# Mutating a nanobody against a bacterial nicotinamidase

The target was a bacterial nicotinamidase, an enzyme that converts nicotinamide to nicotinic acid. The site consisted mostly of loops, bordered by charged residues on helices.

Target sequence: MGKDVKKALVIIDVQKDFCEGGVLPASDTFSLIEPLNDAINWCVKNDILCVFTRDWHPVNHASFIEFGGTWKPHCVQGSEGAEFAEGLFIPGHSLIIDIETDSNKLNTTYSAFENTNLESKLDRLGIKEIAAAGIATDYCVRATVLDALKYGFKCTVLTDMVRAIDVMEIDSIEALGEMEDTGAKLLTSEEWMNVS

Starting nanobody: QVQLVETGGGSVQAGDSLTLSCAASERNFRKYDVGWYRQVPGKEREPVAALPRIGGIANYADSVEGRFTISRDNAKNTMYLRMSSLKPEDTAVYYCAAGNPYITPGRFDYWGQGTQVTVSS

The predicted pose of the binder on its target:
């Protein structure tokens, strides 16, 4: 294995509106915070970049019902709901990626790569591998991992560090299977830290 | 390629109730966000109700909240709009809509051909 392969941990959309009590909650999200903080601290100690993505919508986002979409307003720029989950550790030199910041009707996405500078920033830093954690397994995590694989990153999904919406019980299982079939590794955070 | 077919439109009196149905050709209809829109001649199509897959809570336009109810029966691949306390202002062509949230988050991609609802004073 190459000793000079640089990695990043990408923590996807761990925001109040996607946690229990929010506007569009996933299940079992409060249990995610302490293990995430342990993994983030490990990354800091090992000089591994932490990337935090967040939905950061204008008040007139195309996905909102009053503008022809399907959802209630959520993760609105500057709102409490858009804040990262309480207690989440965000190191001082972390990369923050804002997703879906414009009201463009043709351009809604779950992926942290689409219409952001994530790919170019990772490339400039020489990062070849990412590990993905966060919310939701079956939506934003899935879309981000599939895009990362398309760009040629080696991707690991931290299976103990993702939480799903699971409208149907099988949704998260199908999403993980798709990511694995497309080339992602499925590891626990402990397994990932041991091979890194 | 989802085909949507509305039924149940017609002419009624103010204060009456009417239920619209929308049948989908897609066997995996349960995976879709669904909604209803309406259009008055000479105006833009406006949202009436949405039932997103995520969250499962119906969203309504202010003008119909408390009077209209959107629902779905995934086993029959059908959604419904139950309209009560109808007003002449509810007269419009009603369109059902569906979108695949895995492809286009929060948007509708497929539309029915519409069914006329006319509410007389």

Residues are numbered sequentially along each chain, without an antibody numbering scheme. All structures and binding effects described here, however plausible, were computed rather than measured. Each variant was compared with the parent sequence, meaning the best design up to that point.

## Asn59 to Ser

Changing Asn59 to Ser in CDR2 was predicted to impair binding. Both residues lay against target Ile65 and Lys72, but the shorter serine hydrogen-bonded to the backbone of Lys72 instead of Thr70. The original bond may have positioned the nanobody better.

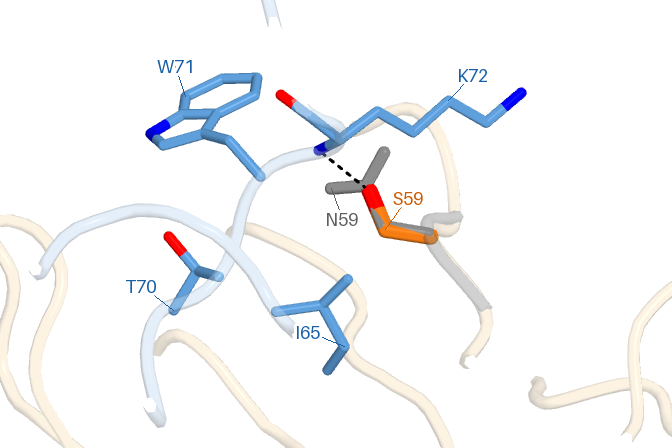
Asn59 (gray) to Ser (orange), with the old binder laid onto the new pose, near target Ile65, Thr70 and Lys72 (blue). Each close-up shows one of several predicted models, with close polar atoms joined by dashes; the discussion ignores those that don't recur across predictions.

## Ile57 to Phe and Tyr102 to Leu

Together, Ile57 to Phe in CDR2 and Tyr102 to Leu in CDR3 came out far behind in the prediction. Ile57 had grazed target Lys72, and Tyr102 had rested against target Tyr139. The variant could not be placed reliably, and either mutation could have been responsible.

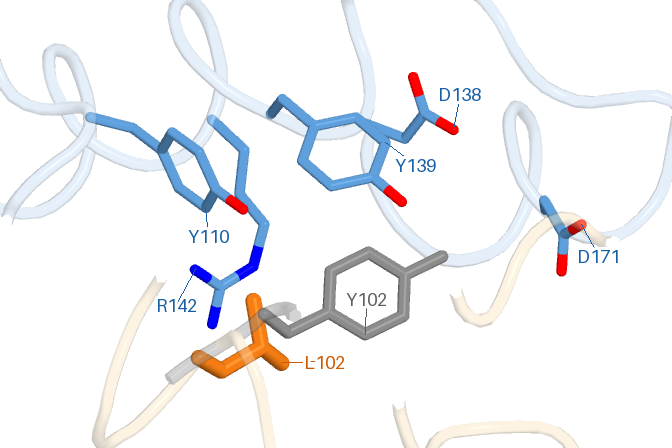
Tyr102 to Leu near target Asp138, Tyr139 and Arg142.

## Tyr102 to Arg

With Tyr102 changed to Arg, predicted binding was reduced. No dependable binding mode emerged, but a flexible, charged chain was plausibly a poor substitute for an aromatic ring beside target Tyr139.

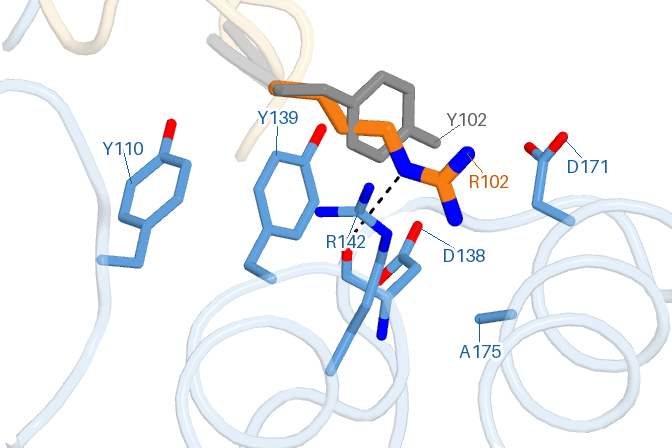
Tyr102 to Arg near target Tyr139, Arg142 and Asp171.

## Pro52 to Trp

Mutating Pro52 to Trp in CDR2 was predicted to impair binding severely. The compact proline had nestled against target Thr70 and Trp71. The variant's placement was uncertain, possibly because the bulky indole did not fit there.

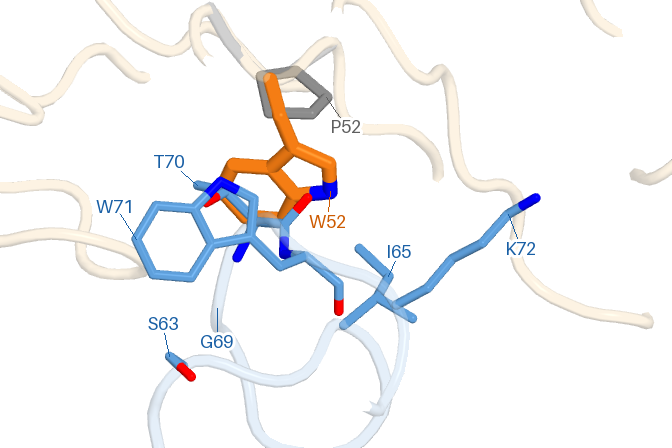
Pro52 to Trp, laid onto the earlier design's pose, near target Thr70 and Trp71.

## Pro52 to Gln and Pro101 to Val

Predicted binding was greatly reduced by Pro52 to Gln combined with Pro101 to Val. Pro52 had met target Thr70 and Trp71, while the backbone of Pro101 in CDR3 had hydrogen-bonded to target Tyr110. No reliable complex resulted. Proline restricts the backbone, so either mutation might have loosened a loop.

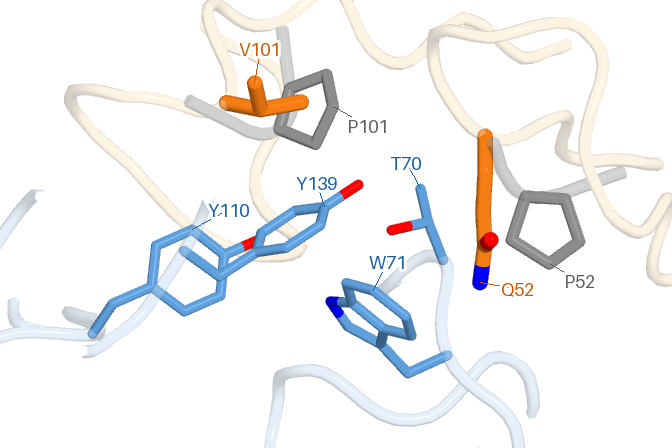
Pro52 to Gln and Pro101 to Val near target Thr70, Trp71 and Tyr110.

## Pro105 to Val and Gly106 to Leu

The CDR3 pair Pro105 to Val and Gly106 to Leu fell far behind in the prediction. Pro105 had fitted against target Trp71 and Thr108 through Tyr110, and Gly106 had shared a backbone hydrogen bond with target Thr70. The variant had no trustworthy orientation, perhaps because added bulk obstructed this close approach.

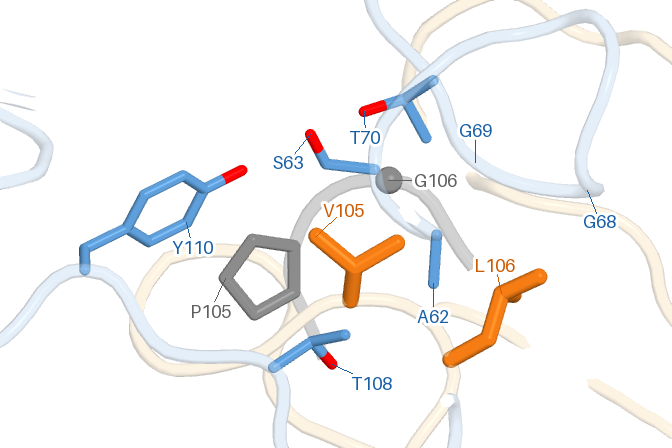
Pro105 to Val and Gly106 to Leu near target Thr70, Thr108 and Tyr110.

## Lys31 to Arg

Lys31 to Arg, in CDR1, was predicted to improve binding. The lysine had made no lasting contact, whereas arginine lay against target Met168 and formed a salt bridge with target Asp171. Its longer reach probably suited this acidic patch. Arg31 joined the parent sequence.

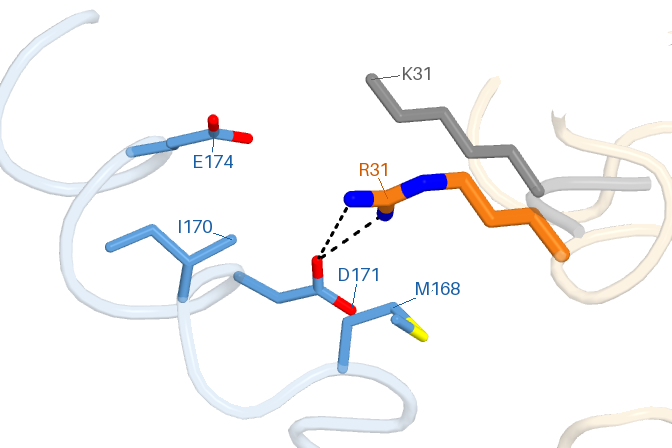
Lys31 to Arg near target Met168, Asp171 and Glu174.

## Gly106 to Glu

Replacing Gly106 with Glu greatly reduced predicted binding, and the nanobody's position became uncertain. Glycine's backbone bond to target Thr70 probably required an approach too close to admit a long, charged side chain.

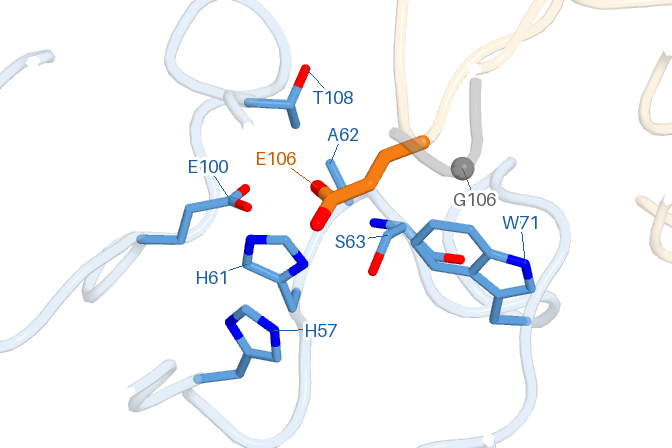
Gly106 to Glu, laid onto the earlier design's pose, near target Ser63, Trp71 and Thr108.

## Arg53 to Leu

Arg53 to Leu, in CDR2, came out far ahead in the prediction. In the starting design, Arg53 had bonded to target Tyr139 and Asp171, but in the parent sequence it only lay against target Val167. Leucine kept that contact, and presumably suited the nonpolar valine better than an unpaired charge did. Leu53 was retained.

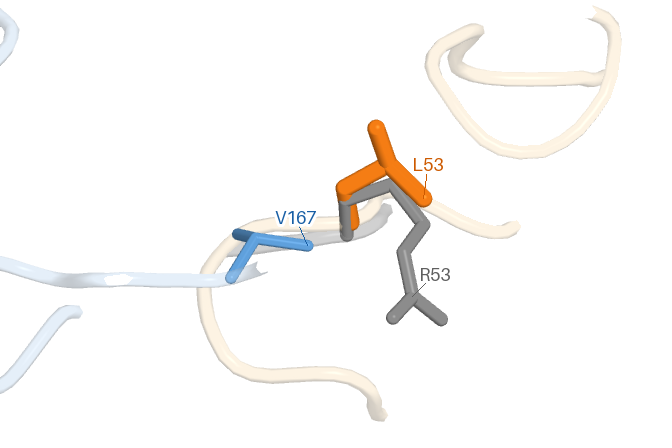
Arg53 to Leu beside target Val167.

## Gly99 to Ala and Pro105 to Ala

When Gly99 and Pro105 in CDR3 were both changed to Ala, predicted binding was improved. Position 99 made no persistent target contact before or after. Ala105 gave up proline's contact with target Trp71 but kept those with Thr108 through Tyr110, including the backbone bond to Thr108. The nanobody's Tyr102 gained a backbone bond to target Arg142, suggesting that the loop had resettled. Neither mutation could be credited separately, and both were carried forward.

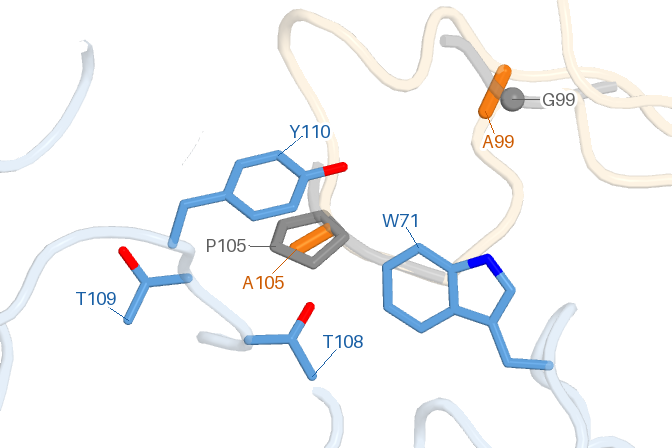
Gly99 to Ala and Pro105 to Ala, with target Trp71, Thr108, Thr109 and Tyr110.

## Asn59 to Tyr and Tyr102 to Phe

Combining Asn59 to Tyr with Tyr102 to Phe was predicted to impair binding. Tyr59 touched target Ile65 and Glu66 but lacked asparagine's bond to Thr70. Phe102, having no hydroxyl, lost the side-chain hydrogen bonds to target Arg142 and Glu178, although the backbone bond to Arg142 survived. Either loss could have mattered.

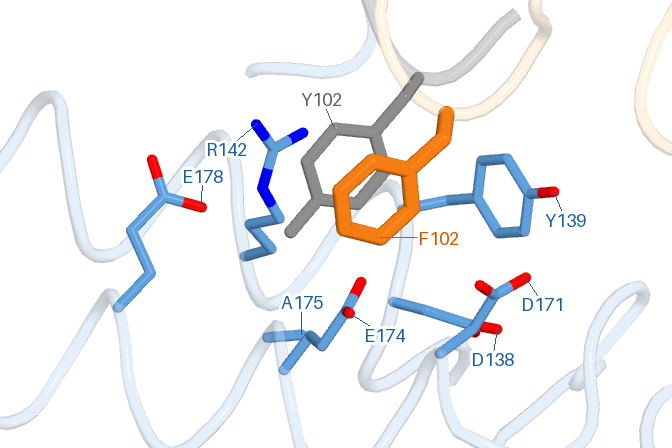
Tyr102 to Phe near target Asp138, Arg142 and Glu178.

## Ile57 to Val

After Ile57 was shortened to Val, predicted binding was essentially unchanged. Both side chains merely brushed target Lys72, so the missing carbon probably contributed little. The parent sequence kept isoleucine.

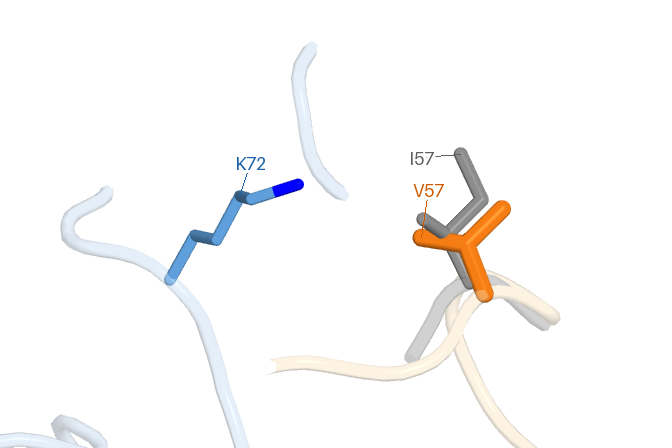
Ile57 to Val beside target Lys72.

## Ala105 to Leu and Gly106 to Asp

Ala105 to Leu together with Gly106 to Asp came out far behind in the prediction. The original residues had formed backbone bonds to target Thr108 and Thr70, respectively. The variant could not be positioned with confidence, and either larger side chain might have crowded the interface.

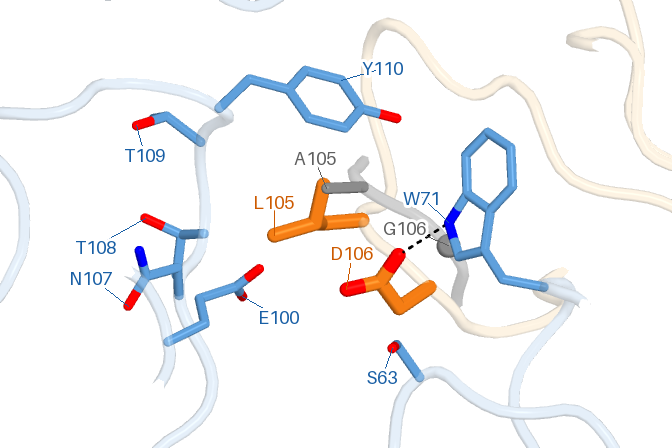
Ala105 to Leu and Gly106 to Asp near target Trp71, Thr108 and Tyr110.

## Asn59 to Leu

Predicted binding was sharply reduced by Asn59 to Leu. Leucine, similar in size but nonpolar, kept contact with target Ile65 and Lys72 and also reached Trp71. Like serine and tyrosine, it lacked the hydrogen bond to the backbone of target Thr70, which apparently mattered more than extra packing.

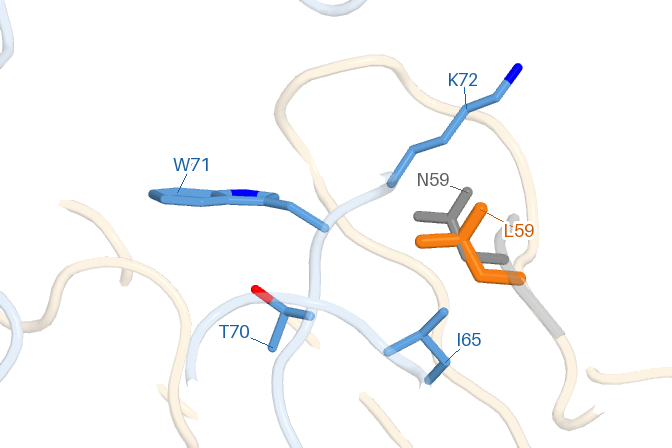
Asn59 to Leu among target Ile65, Thr70, Trp71 and Lys72.

## Ala105 to Leu

On its own, Ala105 to Leu was predicted to impair binding greatly. Leucine touched target Asn107 through Tyr110 but lost the backbone bond to Thr108, and the nanobody's Tyr102 lost its bonds to target Arg142. The larger side chain probably displaced CDR3.

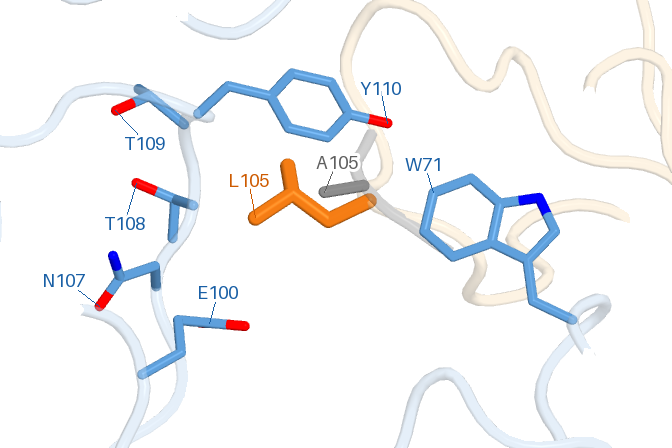
Ala105 to Leu near target Asn107, Thr108, Thr109 and Tyr110.

## Asp33 to Gly

Asp33 to Gly, in CDR1, finished far behind in the prediction. Aspartate had rested against target Thr70, which glycine scarcely reached. Framework residues Tyr37 and Pro47 also lost contacts with the target's Ile65 to Gly68 stretch, suggesting that the interface had shifted without this support.

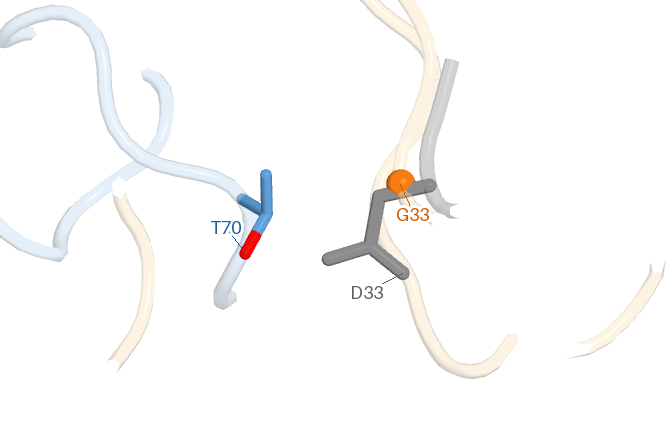
Asp33 to Gly beside target Thr70.

## The resulting design

The best design carried Lys31 to Arg, Arg53 to Leu, Gly99 to Ala and Pro105 to Ala. It came out far ahead of the starting nanobody in the prediction, with a confidently modelled interface.

Final sequence: QVQLVETGGGSVQAGDSLTLSCAASERNFRRYDVGWYRQVPGKEREPVAALPLIGGIANYADSVEGRFTISRDNAKNTMYLRMSSLKPEDTAVYYCAAANPYITAGRFDYWGQGTQVTVSS

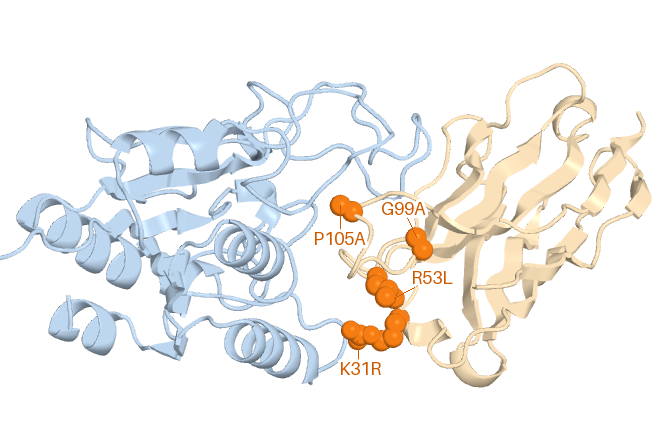
The final complex, with the target pale blue, the nanobody pale orange and the mutated side chains as orange spheres.

## What this target wants from a binder

The predictions favored a close fit around target Thr70, with the nanobody's Asp33 and Pro52 against it and Asn59 and Gly106 bonded to its backbone. Beside target Thr108 through Tyr110, they favored a compact residue at binder position 105 that preserved the backbone hydrogen bond.

Elsewhere, they favored matching the local chemistry: Arg31 for target Asp171, nonpolar Leu53 for target Val167, and Tyr102, with its ring and hydroxyl, for target Arg142 and Glu178. The nanobody's Ile54 covered a nonpolar patch including target Leu24 and Ile165, but was never mutated.

The changes to avoid, according to the predictions, were added bulk at binder positions 52, 105 and 106, loss of the side chain at 33, arginine at 102, and replacements at 59 that gave up the hydrogen bond to target Thr70.